Mutating a minibinder against the ribonuclease P protein component

The starting design is a helical minibinder of 69 residues, modelled with its second and third helices lying across the strands of its target, the ribonuclease P protein component.

Target sequence: MRQPESSRTARSKRAFSNSYFTLYAGFPSTKKQELKLAFGARTGTAVVRNKAKRLAREAFRLNRHQLPVGIEIVIAAKKGIGALSRRKLRGQILDLFEYACKLSPPSFSEAVRPGDTSERC

Starting design: MEKYKGLSKEEIEKELEELPEDIVELFEELKKMGASDWVFEMILEEAKNEFSEEAYELLVEYYEKVIKQ

Computed backbone of the complex, before any changes:
């Protein structure tokens, strides 16, 4: 069955890829910003993967105030990240967050006020 | 081309050797960390353009019968 062009691709879900990473961003129905890192063993050694994870978490922390409310970010690594210098690895990761910071979240009704959440179940 | 849609979870697991190891590993990593369904759906969308129709159908069945459960 062929997917129509009007599927979910245009909604609140976004992806960005560079040579070494793909970032997936979504806005699940929470206000919490979240980062998940899927760096499998095939992407590099444990040392390299841990370095990339640390850099990604630092970039996330430094960009929290610029990231959209409620964004959930998943970053998947591609093969070859071990060939990058620390500077290039960091730059590849920061590019992902530059993209994510420019995303527009959907409107959230939680801006409605305190106490409204228990109206019904 | 509907080779995989009638298969059980166990039969799908036997067929995983037909998929690139990289994407199987990615799905397993994402499941282990509790990634939400929207992530898998986005990866499947990308895979549609990258994989043959047969491999894509297998990946969808893997997601629906093994990963999502």
């Amino acid at each position: 069955m062929r997917q129509p062009e009007s599927s979910r691709t245009a909604r609140s879900k976004r992806a960005f890829s560079n040579s070494y990473f793909t970032l997936y961003a979504g806005f699940p129905s929470t206000k919490k910003q979240e980062l998940k890192l899927a760096f499998g063993a095939r992407t590099g050694t444990a040392v390299v993967r841990n370095k990339a994870k640390r850099l990604a978490r630092e970039a996330f922390r430094l960009n929290r105030h610029q990231l959209p409310v409620g964004i959930e970010i998943v970053i998947a690594a591609k093969k070859g990240i071990g060939a990058l210098s620390r500077r290039k690895l960091r730059g590849q990761i920061l590019d992902l967050f530059e993209y994510a910071c420019k995303l527009s979240p959907p409107s959230f009704s939680e801006a409605v006020r305190p106490g409204d959440t228990s109206e019904r179940c | 081309m509907e080779k995989y849609k009638g298969l059980s979870k166990e039969e799908i697991e036997k067929e995983l050797e037909e998929l690139p190891e990289d994407i199987v590993e990615l799905f397993e990593e994402l499941k282990k960390m509790g990634a939400s369904d929207w992530v898998f759906e986005m990866i499947l969308e990308e895979a549609k353009n990258e994989f043959s129709e047969e491999a894509y159908e297998l990946l969808v069945e893997y997601y629906e019968k093994v990963i999502k459960q």

On binder helix 2, E21, E25 and E29 meet target G40 to R42, where a loop runs into a helix, while L26, L30 and M33 cover strand residues including target A38 and A76. On helix 3, binder W38, M42, I43 and E46 gather around target Y24. Every structure here is modelled, and every effect comes from comparing computed interfaces rather than from measurement. Each mutant is made from and compared with the reference, the best design so far, and all mutations are in the binder.

1. Binder E25 touches target G40 and R42 and hydrogen-bonds to the backbone of A41 and R42, while binder E29 rests on G40. What do E25Y and E29H do together? Prediction: The pair is computed to be highly unfavorable. Neither new residue can be placed reliably. Losing the acid at 25 or crowding the loop with rings could be responsible.

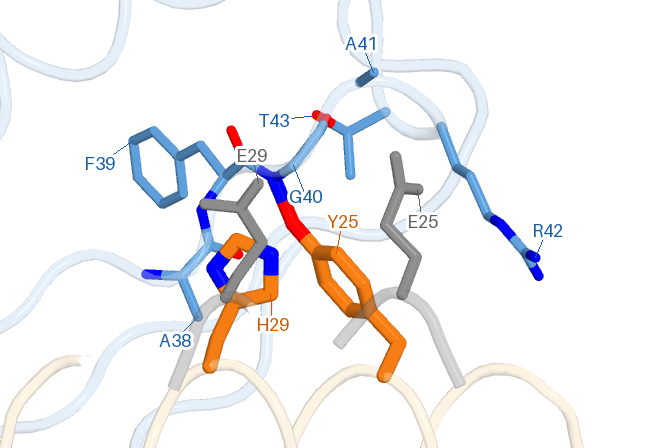
E25Y and E29H beside target A38 through T43, with old side chains in gray, new ones in orange and target residues in blue. Dashes in these pictures mark polar contacts in a single prediction; a bond that most other predictions lack is treated as absent in the text.

2. Binder E21 lies against target R42 and forms a salt bridge with it. Does shortening it with E21D matter? Prediction: The mutation is predicted to be harmless, with no gain, and the reference stays. D21 still touches R42 but loses the salt bridge, which suggests that this charge pair contributes little.

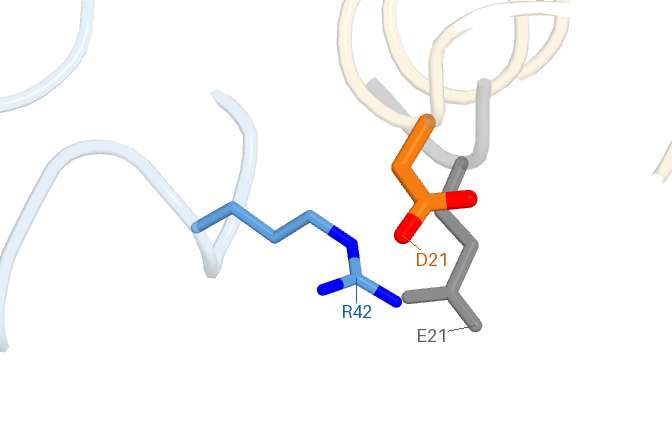
E21D beside target R42.

3. Binder E25 bonds to the backbone of target A41 and R42, and binder M33 lies along target K36, L37 and A38. What follows from E25D with M33V? Prediction: Predicted affinity increases, and this mutant becomes the reference. D25 trades the backbone bonds for a salt bridge with R42, while V33 only grazes the strand. Binder E29 gains contact with target A38 and F39, and binder S36 bonds to target E72. Binder W38 loses target V74, and binder E46 loses its bond to target Y24. Shorter side chains may let helix 2 settle differently, but neither mutation can be credited alone.

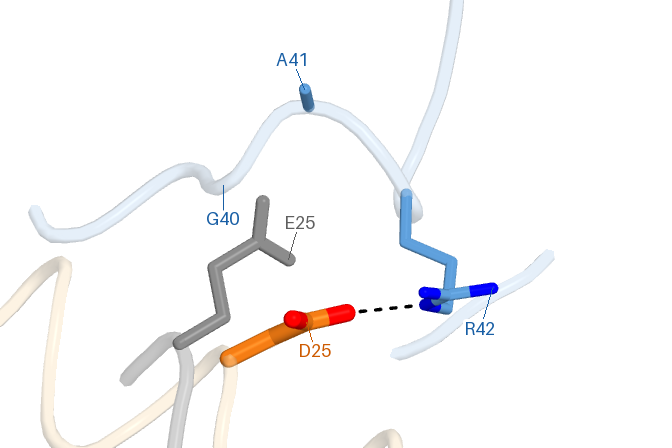
E25D beside target G40, A41 and R42.

4. Binder E29 now sits against target A38, F39 and G40. How does E29Y fare? Prediction: It is predicted to diminish binding sharply and is dropped. Y29 keeps only the contact with G40. The helix probably passes too close to this stretch of target to house a large ring.

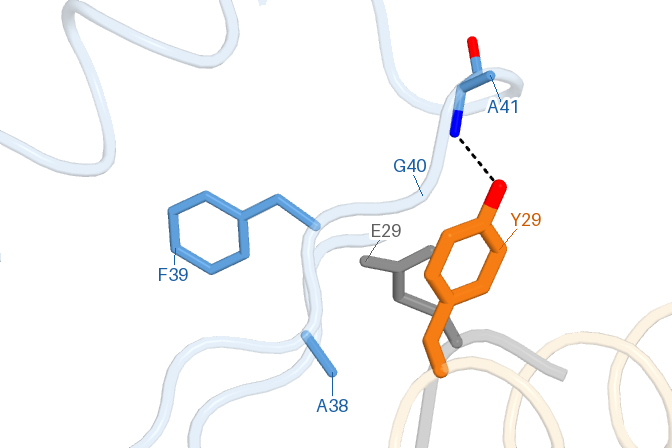
E29Y near target A38, F39, G40 and A41.

5. Binder E29 contacts target A38 through G40, and binder G34, in a loop, makes a backbone hydrogen bond to target K36. What is the effect of E29I with G34T? Prediction: Predicted affinity is essentially unchanged, and neither mutation is kept. I29 touches the same residues, and T34 preserves the backbone bond. The charge at position 29 therefore seems dispensable.

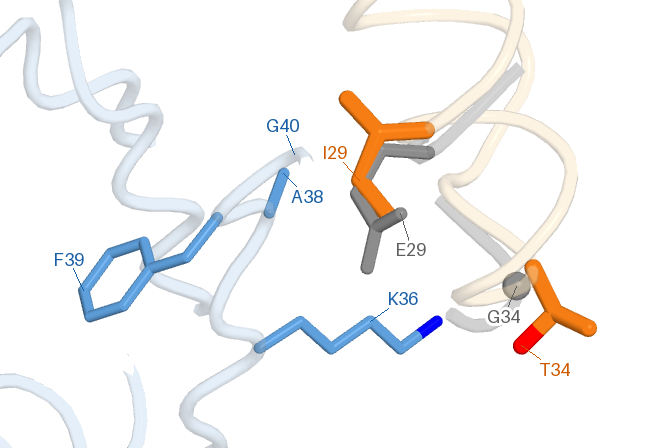
E29I and G34T with target K36, A38, F39 and G40.

6. Binder E21 pairs with target R42, and binder M42 nestles among target K13, R14, A15 and Y24. What happens with E21P and M42F? Prediction: The combination is computed to be neutral, so the reference stands. P21 hardly reaches R42, F42 keeps its neighbors except K13, and binder W38 gains a hydrogen bond to target E72. Both positions appear tolerant, although opposing effects could be cancelling.

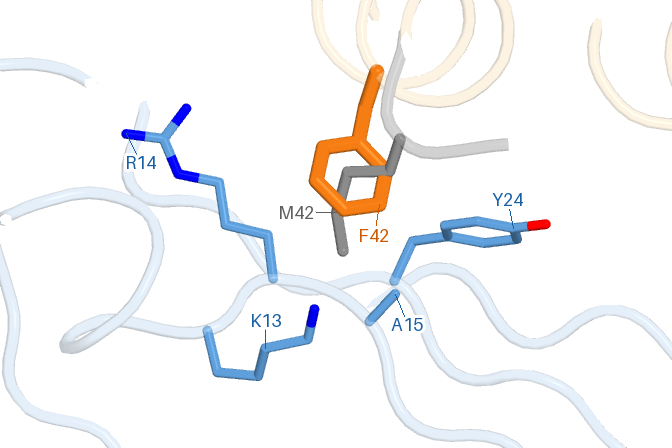
M42F among target K13, R14, A15 and Y24.

7. Binder S36, in the loop before helix 3, hydrogen-bonds to target E72. What does S36E do? Prediction: It is predicted to be harmless but is not carried forward. E36 puts a negative charge near E72 in place of the bond. The contacts do not explain why this costs so little, though a flexible side chain might ease the repulsion by turning toward water.

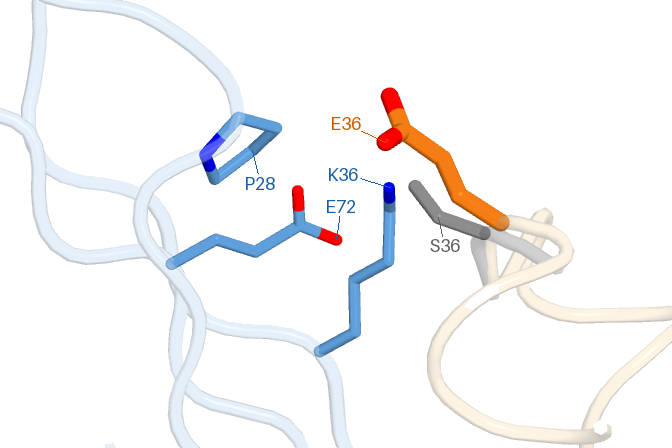
S36E near target P28, K36 and E72.

8. Binder V33 lightly brushes target K36, L37 and A38, while binder E41 has no lasting partner on the target. How do V33A and E41D affect the design? Prediction: Predicted affinity decreases, and both are discarded. A33 no longer reaches A38, and D41 remains unengaged. Lost nonpolar contact is a plausible cause, but aspartate also suits helices less well than glutamate, so either mutation could contribute.

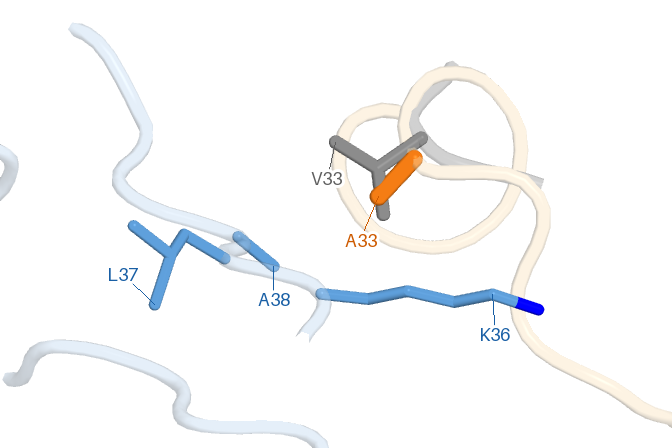
V33A beside target K36, L37 and A38.

9. Binder V39 sits on target Y24 and V74, while binder E64, on helix 4, makes no consistent target contact. What comes of V39W with E64F? Prediction: The pair is predicted to be very harmful and is rejected. W39 spreads over target Y24, A25 and E72 through V74, bonding to E72, and F64 stays unengaged. The binder shifts, gaining some contacts but losing those of its E21, S36 and W38 with target R42, E72 and Y24, respectively. The bulky indole probably wins its own contacts by displacing the binder.

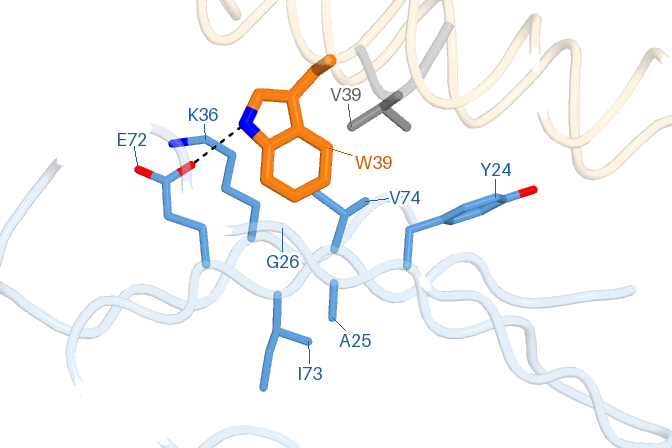
V39W with target Y24 through G26, K36 and E72 through V74.

10. Binder V39 again starts against target Y24 and V74. What does V39Y do alone? Prediction: Predicted affinity decreases steeply, so valine stays. No dependable placement emerges for Y39. Taken with the tryptophan mutant, this suggests that the space over these strands fits a compact side chain and excludes a large aromatic one.

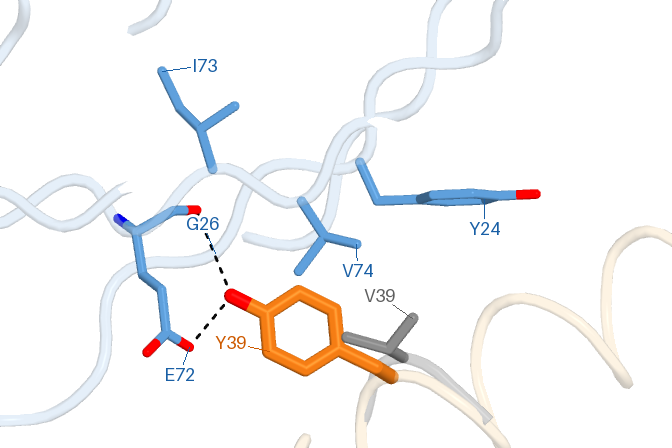
V39Y near target Y24, G26, E72, I73 and V74.

11. Binder W38 covers target K13, Y24, A25, G26 and E72. What is the result of W38K? Prediction: The mutation is computed to be unfavorable and is not kept. K38 finds no stable partner, and binder M42 loses target K13, although binder S36 gains a backbone bond to target E72. A thin, charged chain apparently cannot replace a broad ring on this patch, even with an acid nearby.

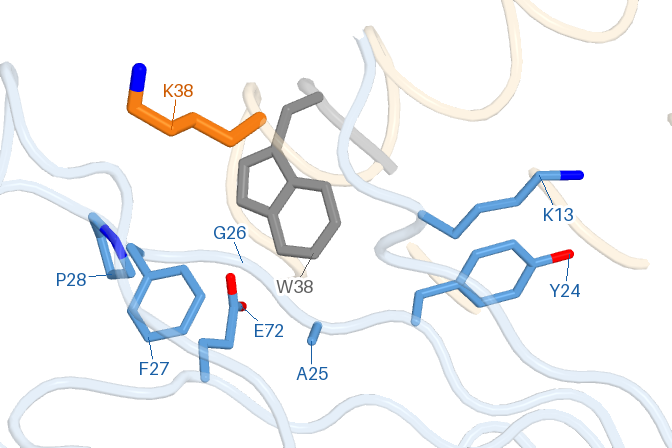
W38K with target K13, Y24 through P28 and E72.

12. Binder D25 forms a salt bridge with target R42, and binder L44 has no persistent target contact. What do D25E and L44F do together? Prediction: Predicted affinity holds about level, and the reference is retained. E25 touches target G40 and bonds to the backbone of A41 and R42, while F44 finds no partner. One polar arrangement may be compensating for the other here.

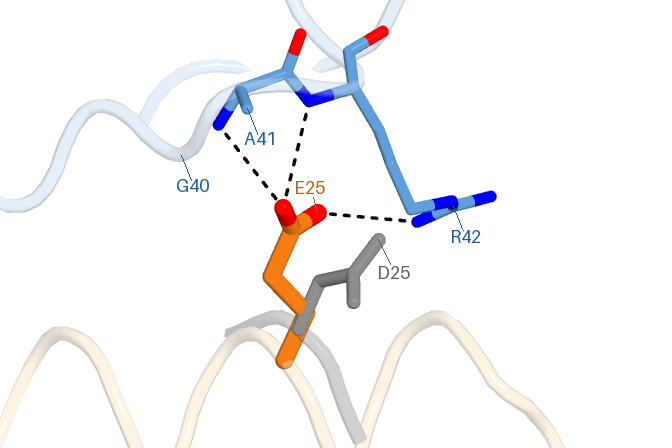
D25E beside target G40, A41 and R42.

13. Binder I43 presses against target Y24. How does I43F fare? Prediction: It is predicted to diminish binding, and isoleucine stays. F43 makes only glancing contact with Y24. Aromatic rings can stack well, but the helix probably holds this one at an unsuitable angle or distance.

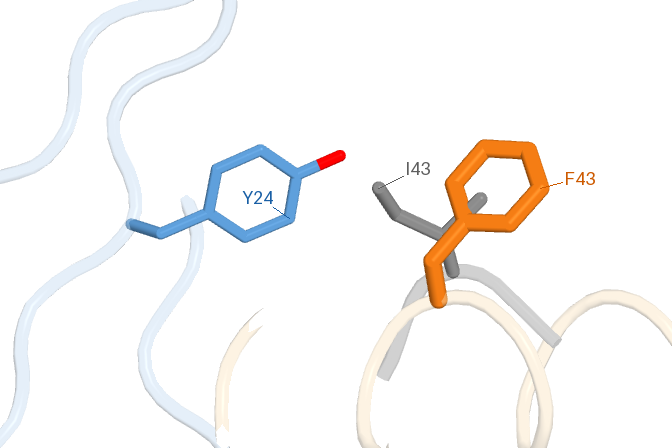
I43F beside target Y24.

14. Binder I43 contacts target Y24, whereas binder E45 has no regular target partner. What if I43F is combined with E45L? Prediction: This mutant is also predicted to be harmful and is set aside. F43 again skims Y24, and L45 adds no lasting contact. The loss most likely comes from I43F, given its effect alone.

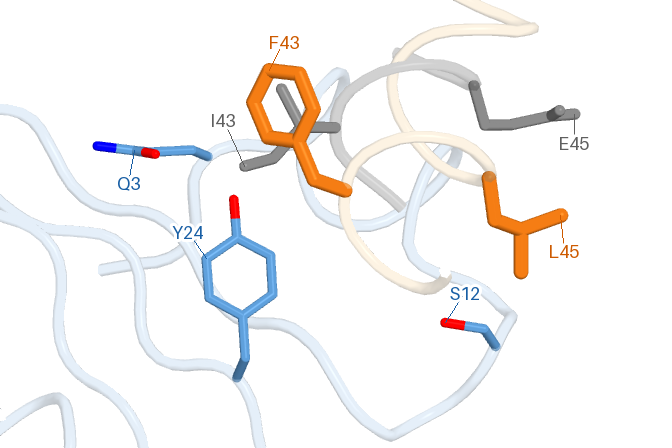
E45L and I43F with target Q3, S12 and Y24.

15. Binder D37, on helix 3, makes no sustained contact with the target. Does removing its charge with D37N matter? Prediction: The mutation is computed to be neutral and is not adopted. N37 is equally unengaged, so this position probably has little role in recognition.

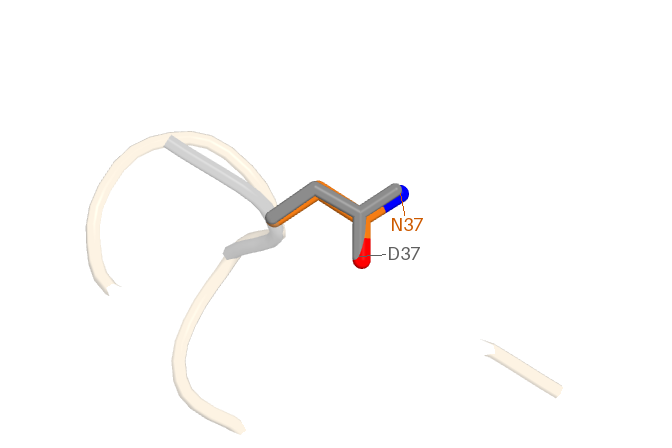
D37N, with no target residue near enough to be drawn.

16. Binder E29 lies against target A38, F39 and G40. What does E29A do? Prediction: It is predicted to boost binding, and this mutant becomes the reference. A29 touches only A38, but binder D25 now meets target G40 and exchanges its salt bridge for hydrogen bonds to the backbone of target A41 and R42. The small side chain probably lets D25 approach the start of the target helix, where exposed backbone NH groups suit a carboxylate. Limited room would also fit the neutral mutant containing I29 and the unfavorable ones with rings here.

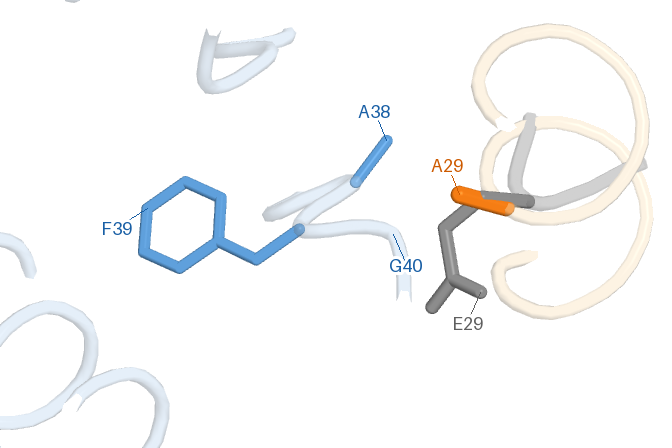
E29A beside target A38, F39 and G40.

17. Binder D25 now touches target G40 and R42 and bonds to the backbone of A41 and R42. What does D25E do with A29 in place? Prediction: Predicted affinity decreases, so aspartate stays. E25 forms a salt bridge with R42 but gives up G40 and the backbone bonds. Glutamate makes those bonds when binder position 29 is also glutamate, as in mutant 12, so the preferred length seems to depend on that neighbor.

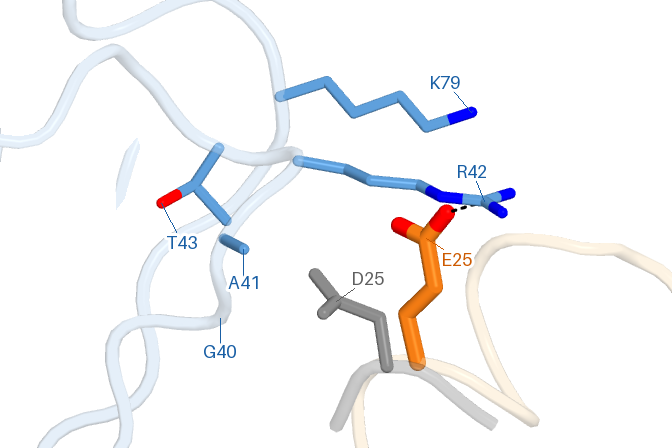
D25E with target G40 through T43 and K79.

The best design overall is mutant 16, which carries E25D, M33V and E29A. It is computed to be far more favorable than the starting design, and its interface is predicted with confidence.

Final design: MEKYKGLSKEEIEKELEELPEDIVDLFEALKKVGASDWVFEMILEEAKNEFSEEAYELLVEYYEKVIKQ

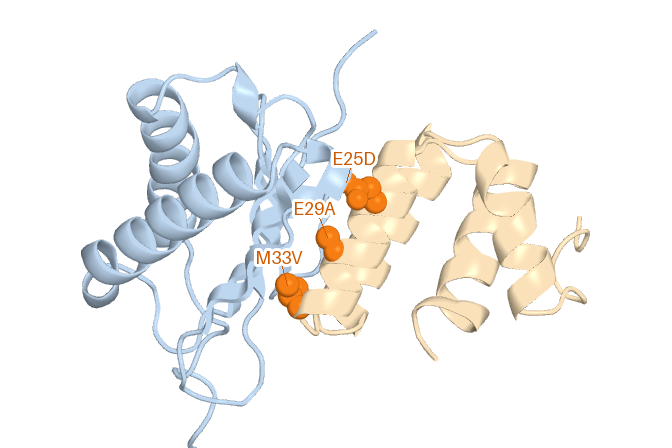
The whole final complex, with the target in pale blue, the binder in pale orange and side chains that differ from the start as orange spheres.

Along binder helix 2, the predictions favor short side chains: aspartate at 25 to meet the backbone of target A41 and R42, together with alanine at 29. Nonpolar L30 and V33 join A29 around target A38. Binder E21 and D22 form salt bridges with target R42 and K79, respectively, and binder S36 bonds to target E72, although the E21 and S36 interactions appear dispensable.

Along helix 3, the predictions favor a hydrophobic cluster around target Y24: a broad tryptophan at 38 that also bonds to target E72, a compact valine at 39, methionine or possibly phenylalanine at 42, and a branched isoleucine at 43. They disfavor the aromatic replacements tried at 29, 39 and 43, lysine at 38, glutamate at 25 alongside A29, and shortening 33 and 41 together. On this target, a side chain whose size lets its neighbors sit well is expected to serve better than one that simply touches more.